Engineer: The binder covers a largely acidic surface of helices, a loop and a short strand on a stress responsive protein from Actinomycetes.

The target is: MIYHHNRFTFKTTVTAQQREAALVSLRDQGESIDAVVRYVVGRDVGGEFEYGAVFLLDDLDGYWEYLMAPAHAHTDRIGLPLLESFVSYDTTDSDDPDIAQKIADLHARRYAGDPALTKLVAELPSYTGSSAPTSTHPGSAHWPEGEAGPRPRP

The starting minibinder is: SSRAEREAARERRRARRRARIEASARGDTGGYGVNYTPASVAKRMYYTAELLEYQINSPNPNLDYIEDLILEYIDLREDLIEAIELFNEAAGQ

A model of the two together, with the target as the first chain:
């Protein structure tokens, strides 16, 4: 199972109507994307962001179906321009040692096929996490800047 | 991925969607948010058509992706008709 996380904060200039449209579009993803097993869209309680959305996916095939889904593309077009900060990453119980690289390859494939999306993402004021387009691959040793990495073991 | 792999993925997606429509028509709900209703299927068609228009207007259109969106829309149209029939039968109409 792969839990796909999104946490975000809206720009201060965003209207209540724009914010609500973005949140509704995330709920529509959970309701209309077949690959989504379960979902939560709500407030980011106790964290650094205003809101969060988590989508549960069965496997890498479901992950790719999610990435390419029309409802997801809609959220990216109307929602990403509204964000001041955004983090996206995954939690998984997969014991595949290559899972992080395989997920990164899916994101790279998506960006390579969609220059307009790549430009849209590049315009975000802050986008971190393993789903972000970076010059470094999101391997098991890579951690977002500003977080302590895994503690070394003696 | 190959055309055959994309077609197989589309068929699996359709099978899951049909199963969810049937469960929703019986009154079975298993998650957050809205059941798979005729309105829900129509909303999927809306997003598919919106993305198709966006891709057609791209400076460098991806024809394989456009074809996949057209095929998805055709599947959804058929599933919408079935959803309407199933929901009408459940309502005794």
């Amino acid at each position: 199972m792969i839990y796909h996380h999104n946490r975000f904060t809206f720009k201060t200039t965003v209207t209540a109507q724009q914010r609500e449209a973005a949140l509704v579009s995330l709920r529509d993803q959970g309701e209309s994307i077949d690959a989504v097993v379960r979902y939560v869209v709500g407030r980011d309680v106790g964290g650094e962001f205003e809101y969060g959305a988590v989508f549960l996916l069965d496997d890498l095939d479901g992950y790719w179906e999610y990435l390419m889904a029309p409802a997801h593309a809609h959220t990216d077009r109307i929602g990403l321009p509204l964000l001041e900060s955004f983090v996206s990453y995954d939690t998984t119980d997969s014991d595949d040692p290559d899972i992080a690289q395989k997920i990164a390859d899916l994101h790279a494939r998506r960006y390579a096929g969609d220059p307009a999306l790549t430009k849209l993402v590049a315009e975000l004021p802050s986008y971190t996490g393993s789903s972000a387009p970076t010059s470094t691959h999101p391997g098991s040793a890579h951690w977002p800047e500003g977080e302590a990495g895994p503690r070394p073991r003696p | 991925s190959s055309r055959a792999e994309r077609e197989a993925a589309r068929e699996r997606r359709r099978a899951r969607r049909r199963a969810r429509i049937e469960a929703s028509a019986r009154g079975d709900t298993g998650g957050y948010g809205v059941n798979y209703t005729p309105a829900s299927v129509a909303k999927r068609m809306y997003y598919t058509a919106e993305l198709l228009e966006y891709q057609i207007n791209s400076p460098n259109p991806n024809l394989d992706y456009i074809e996949d969106l057209i095929l998805e829309y055709i599947d959804l149209r058929e599933d919408l008709i079935e959803a309407i029939e199933l929901f009408n039968e459940a309502a005794g109409q």

Analyst: Every structure and binding outcome here is predicted, not measured. The binder's first helix presents arginines to target Asp34 and Glu65, while its second lies across target Asp28, Pro70 and His74.

Engineer: Binder Arg13 rests against target Asp34 and Glu65, and Tyr32, in the binder's loop, has no steady partner. With only R13F and Y32R changed, would binding stay the same?

Analyst: Yes, predicted binding is about the same, so the start remains the current lead. The pose shifts, placing Phe13 against target Trp64 and Glu65, and Arg32 near the target's similarly charged Arg38. Gains and losses may cancel.

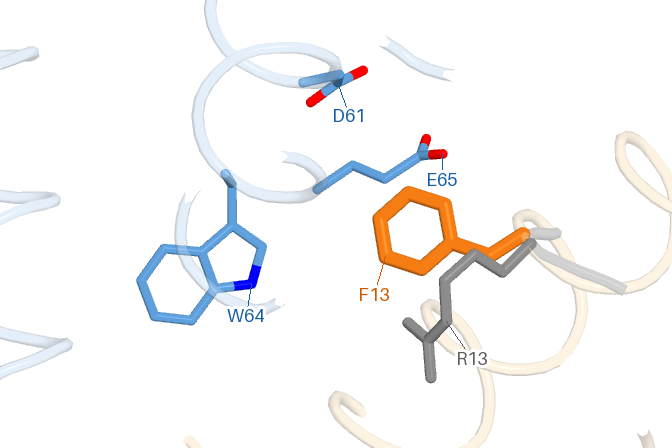
R13F near target Trp64 and Glu65, with the old side chain overlaid in gray, the new in orange and target residues in blue. In every panel, a dashed line is a polar contact in that particular model; some don't hold up in repeat predictions, and the text doesn't count them.

Engineer: Binder Tyr36 hydrogen-bonds to target Asp34. On the second helix, Arg44 engages target Glu31, Ser32 and Asp34, and Glu50 engages target His74 and Arg77. My colleague thinks Y36H, R44K and E50Q weaken binding. Do they?

Analyst: No, this mutant is predicted to bind more strongly and becomes the current lead. His36 makes little contact, Lys44 keeps the salt bridge to target Asp34, and Gln50 hydrogen-bonds to both old partners. New backbone bonds from the binder's loop to target Val37 and Arg38 may help, but no swap earns sole credit.

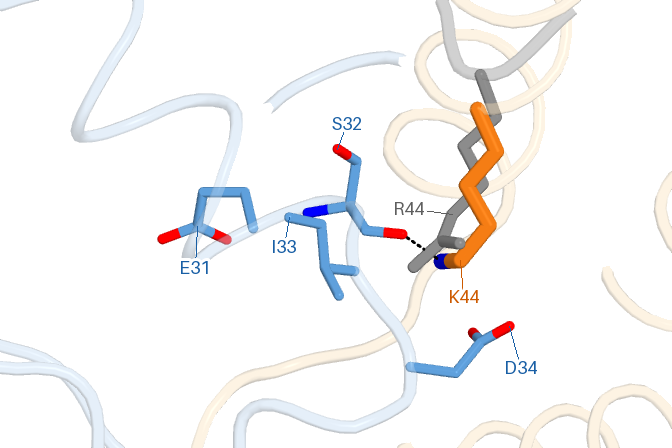
R44K beside target Glu31, Ser32 and Asp34.

Engineer: Binder Tyr32 now contacts target Arg38, while Val34 nestles among target Gly30, Glu31, Arg38 and Tyr39 and pairs backbones with Val37. Do Y32S and V34L change the hold?

Analyst: Yes, the modelled hold weakens. Binder Ser32 only grazes target Arg38, and Leu34 retains just target Tyr39, suggesting a poorer loop fit.

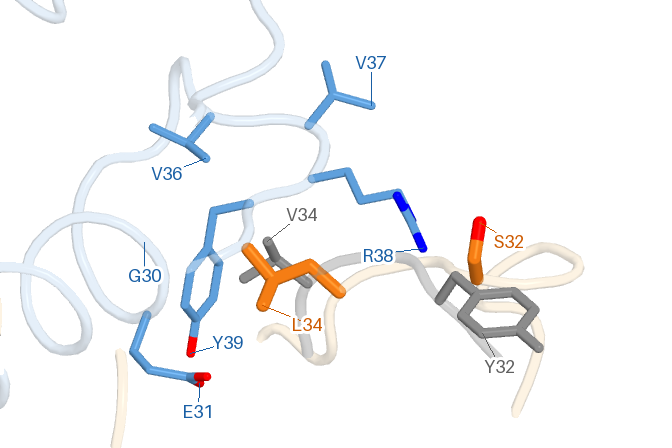
V34L and Y32S near target Val37, Arg38 and Tyr39.

Engineer: Binder Arg16 forms salt bridges with target Asp58, Asp61 and Glu65, and Gln50 bonds to target His74 and Arg77. Judge R16M with Q50K: does binding drop?

Analyst: Yes, predicted binding drops sharply, with no reliable placement of the binder. Removing a positive charge from an acidic patch and adding one near target Arg77 could both hurt.

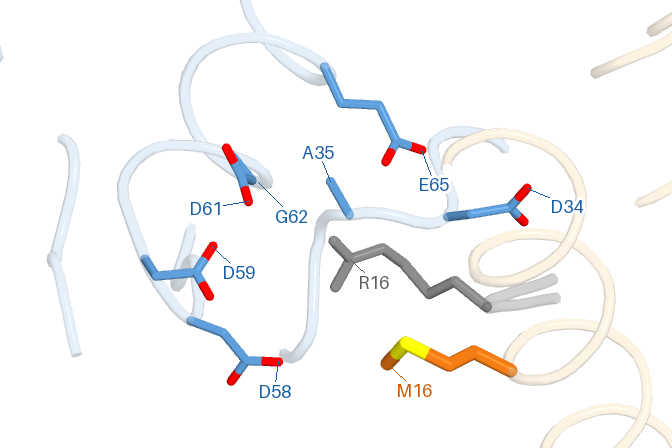
R16M with target Asp58, Asp61 and Glu65.

Engineer: Binder Ala9 has no steady partner, and Val34 lies against the target strand. Would A9K and V34A leave binding unchanged?

Analyst: No, it is expected to decrease. Lys9 approaches target Arg109, and Ala34 merely brushes target Gly30 and Glu31. Repulsion and lost packing are both plausible causes.

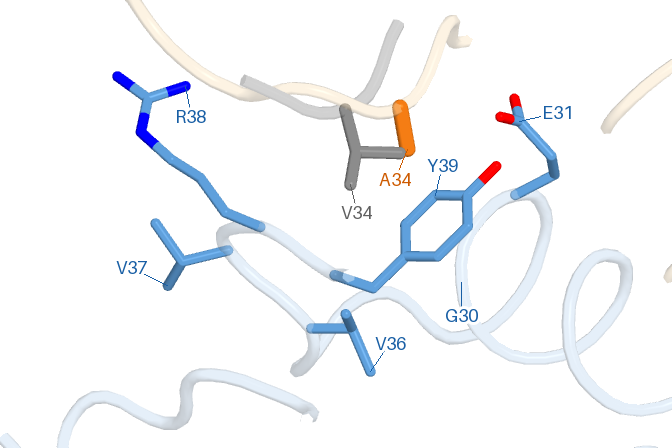
V34A near target Gly30, Glu31 and Tyr39.

Engineer: My colleague expects weaker binding from A9G, Y32R and D68N. Of the old residues, only Tyr32 has a steady partner, target Arg38. Your opinion?

Analyst: The prediction agrees, by a wide margin. None of the new residues makes lasting contact, and binder Val34 loses its backbone bond to target Val37. The loop may loosen, or glycine may destabilize the first helix.

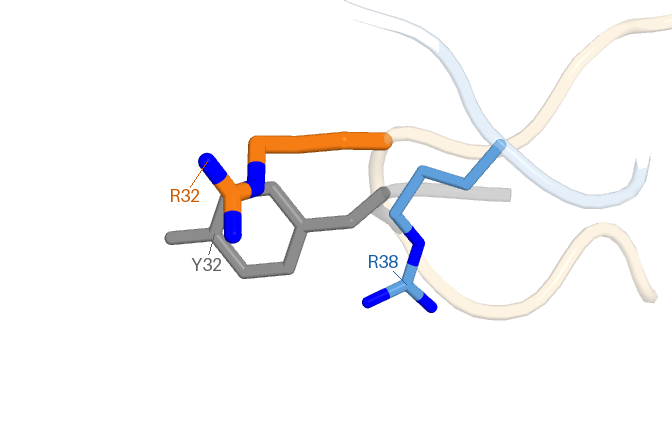
Y32R with target Arg38.

Engineer: Binder Arg17 forms a salt bridge with target Asp34, while Arg10 has no regular contact. Does a mutant with R10V and R17M hold on differently?

Analyst: Yes, it loses much of its predicted hold. Neither new residue engages, and the pose shifts. Losing Arg17 probably matters, even though binder Arg13 takes up a bridge to target Asp34.

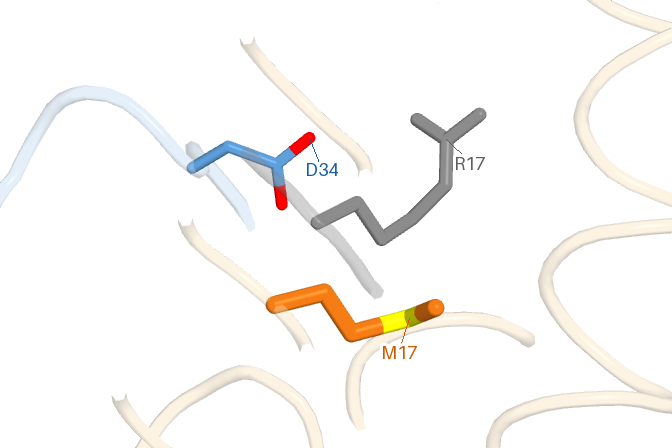
R17M with target Asp34.

Engineer: Binder Arg12 grazes target Asp61, and Arg13 leans on target Glu65. Does binding fall with R12Q and R13H?

Analyst: Yes, computed binding falls. His13 gains a hydrogen bond to target Glu65, but the binder's loop loses its backbone bonds to the strand. Less positive charge may also suit this acidic patch poorly.

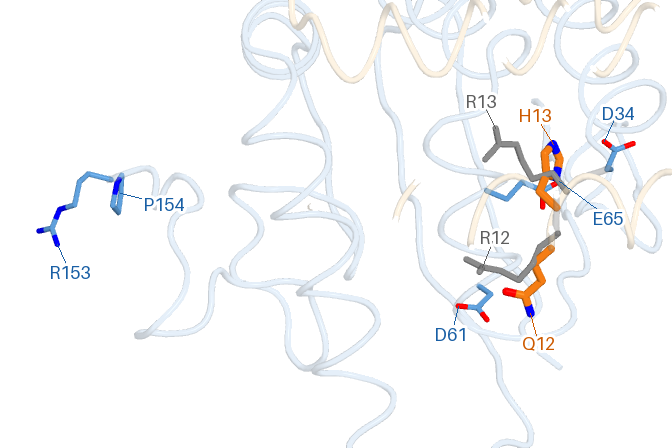
R13H and R12Q near target Asp34, Asp61 and Glu65.

Engineer: Binder His36 skims the target loop around Asp34, and Tyr65, on the third helix, hardly reaches target Met68. If H36Y and Y65R were the only differences, would binding be the same?

Analyst: No, predicted binding increases, making this the current lead. The restored Tyr36 hydrogen-bonds to target Asp34 and the backbone of Ser32, while Arg65 bonds to the backbone of target Met68. Either firmer contact could explain it.

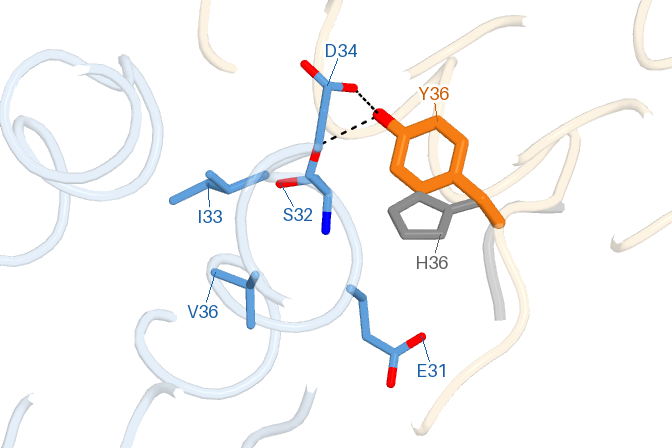
H36Y beside target Ser32 and Asp34.

Engineer: Consider N35E, Y36P and Q50E. Binder Asn35 has no steady partner, Tyr36 makes those bonds, and Gln50 meets target His74 and Arg77. Is my colleague right to expect poorer binding?

Analyst: No, modelled binding is comparable, and the current lead stays. Pro36 loses contact, but Glu50 forms a salt bridge with target Arg77 and the binder's loop regains backbone bonds to the strand, perhaps compensating.

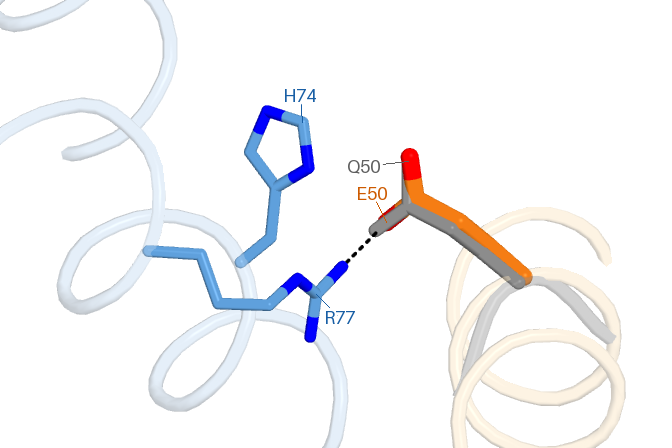
Q50E beside target His74 and Arg77.

Engineer: Binder Lys44 pairs with target Asp34, and Arg65 with the backbone of target Met68. Do K44R and R65L alter the grip?

Analyst: Yes, the predicted grip loosens. Arg44 adds bonds to the backbone of target Glu31 and Ser32, but Leu65 loses contact. Leucine's inability to replace arginine's hydrogen bond may contribute.

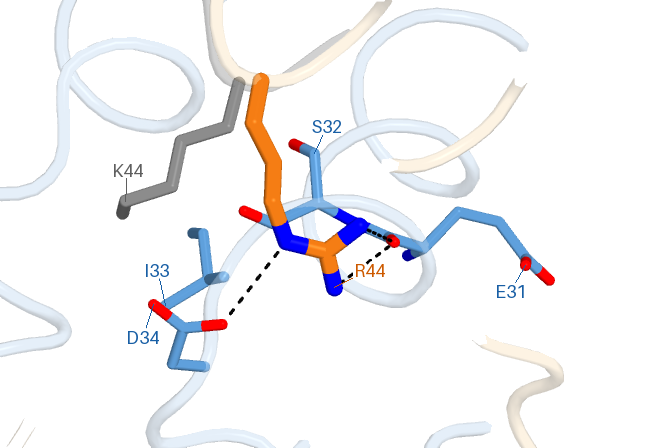
K44R beside target Glu31, Ser32 and Asp34.

Engineer: Binder Arg17 bridges to target Asp34, and Gly31 brushes target Val37. Judge R17G with G31S: does binding drop?

Analyst: Yes, it drops in the prediction. Both new residues make only glancing contact, and glycine probably costs helix stability as well as the salt bridge.

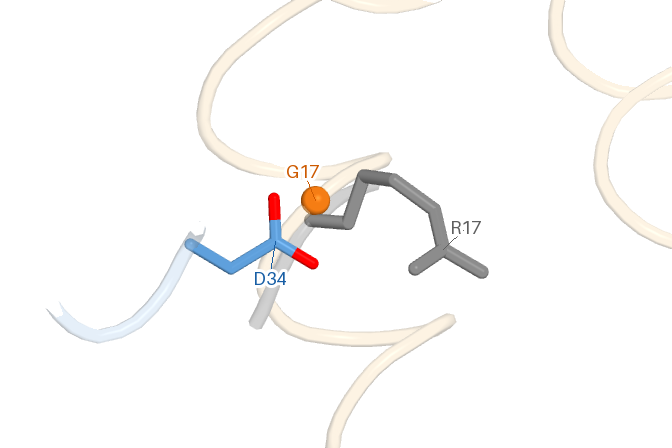
R17G with target Asp34.

Engineer: With binder Arg17 on target Asp34 and Arg65 on target Met68, would R17N and R65W leave binding as it is?

Analyst: No, a large decrease is predicted. Asn17 hydrogen-bonds to target Asp34, and Trp65 lies against target Met68 and Asp114. These contacts don't explain so large a loss, though removing two positive charges might.

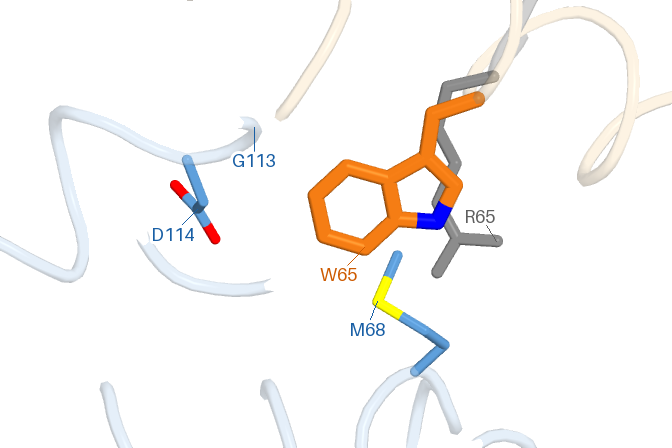
R65W near target Met68 and Asp114.

Engineer: Binder Arg12 now bridges to target Asp61. Tyr47 sits among target Asp28, Pro70, Ala71 and His74, and Leu51 covers target Pro70 and Ala73. My colleague suspects R12N, Y47G and L51P weaken binding. Is that so?

Analyst: Yes, predicted binding is far poorer, and no dependable pose emerges. Glycine removes the aromatic ring, and both it and proline probably disrupt the second helix.

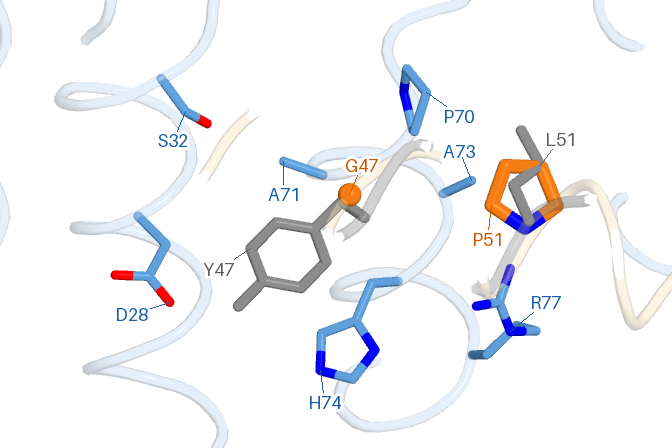
Y47G and L51P overlaid on the earlier pose, near target Asp28, Pro70 and His74.

Engineer: Binder Arg16 rests on target Asp34 and Ala35, and Arg20 bonds to that aspartate's backbone. Is the hold different with R16F and R20N?

Analyst: Yes, the computed hold is far weaker, and the binder's position is uncertain. Phenylalanine lacks arginine's charge and asparagine also lacks its reach, which may leave the target loop unsecured.

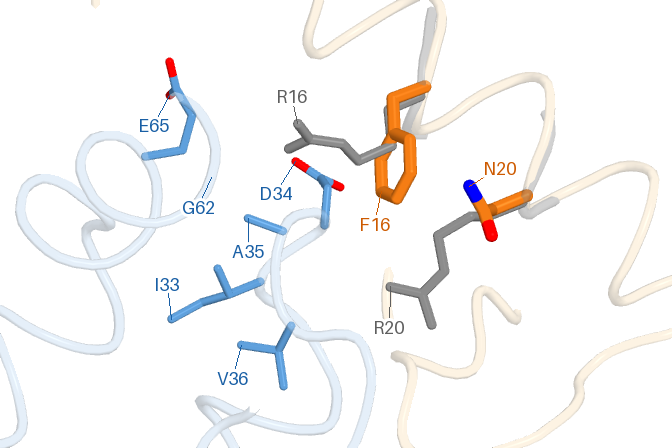
R16F and R20N overlaid on the earlier pose, near target Asp34 and Ala35.

Engineer: Binder Tyr36 hydrogen-bonds to target Ser32 and Asp34, and Lys44 bridges to the same aspartate. Does binding drop with Y36F and K44A?

Analyst: No, predicted binding climbs, and this mutant becomes the current lead. Phe36 keeps the packing without the hydrogen bonds, and Ala44 scarcely touches target Ser32. Binder Arg16 takes over from Arg17 in bridging to target Asp34. Less crowding around that aspartate may help, though the contacts don't settle it.

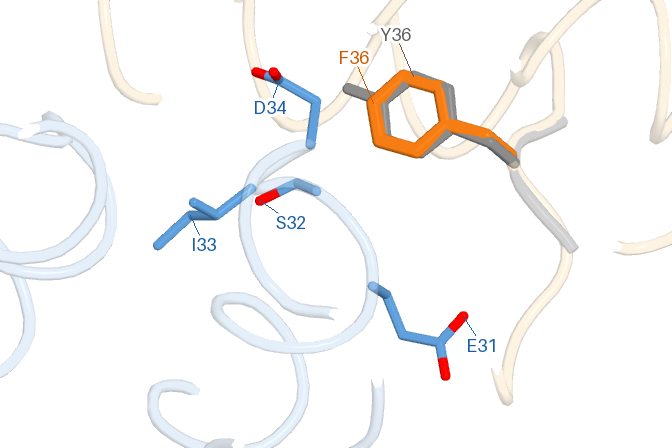
Y36F beside target Ser32 and Asp34.

Engineer: Binder Arg12 now only grazes target Asp61, while Arg16 holds target Asp34 and Ala35. Would binding stay the same with R12K and R16W?

Analyst: No, it is predicted to decrease greatly, with no trustworthy pose. Lysine preserves the charge, so the bulky, neutral tryptophan is the likelier cause.

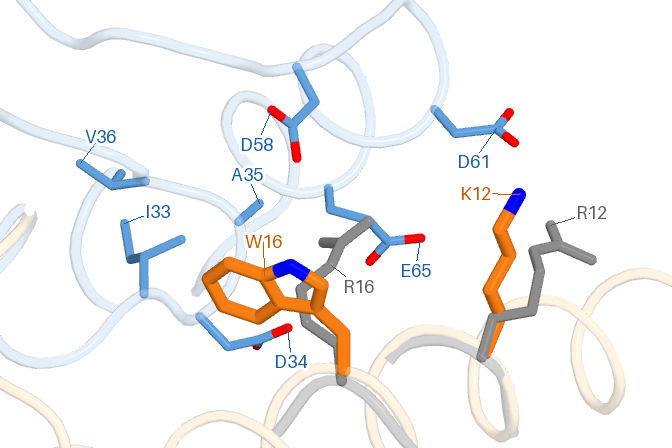
R16W and R12K overlaid on the earlier pose, near target Asp34 and Asp61.

Engineer: Which design ranks highest overall?

Analyst: The one carrying Y36F, R44A, E50Q and Y65R relative to the start, which it far outranks in predicted binding: SSRAEREAARERRRARRRARIEASARGDTGGYGVNFTPASVAKAMYYTAQLLEYQINSPNPNLDRIEDLILEYIDLREDLIEAIELFNEAAGQ

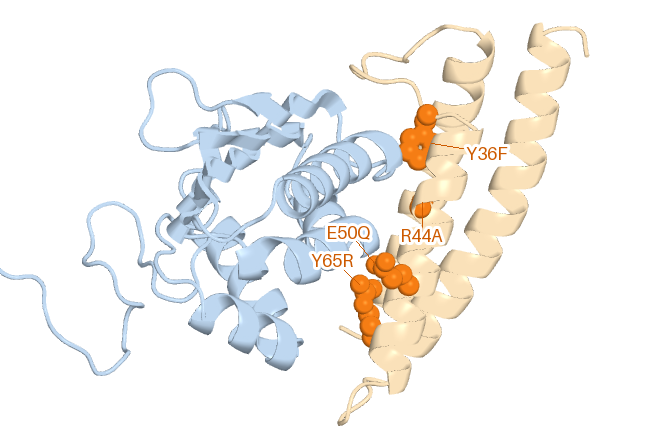
The final complex, with the target pale blue, the binder pale orange and side chains differing from the start as orange spheres.

Engineer: What does this target want from a binder?

Analyst: The predictions favor arginines at binder positions 13, 16, 17 and 20, facing target Glu65 and the loop around Asp34. In the binder's loop, they favor Tyr32 and Val34 against the target strand, and an aromatic ring at 36 that needs no hydroxyl.

On the binder's second helix, they favor Lys43 by target Asp28, Tyr47 and Leu51 around target Pro70, and a hydrogen-bonding residue at 50 for target His74 and Arg77. Binder position 44 can be small, and arginine at 65 can reach the target backbone.

They disfavor removing the first helix's interface charges, especially at 16 and 17, resizing binder Val34, and putting glycine or proline into helices. Since the swaps all come in groups, each single-position preference remains an inference.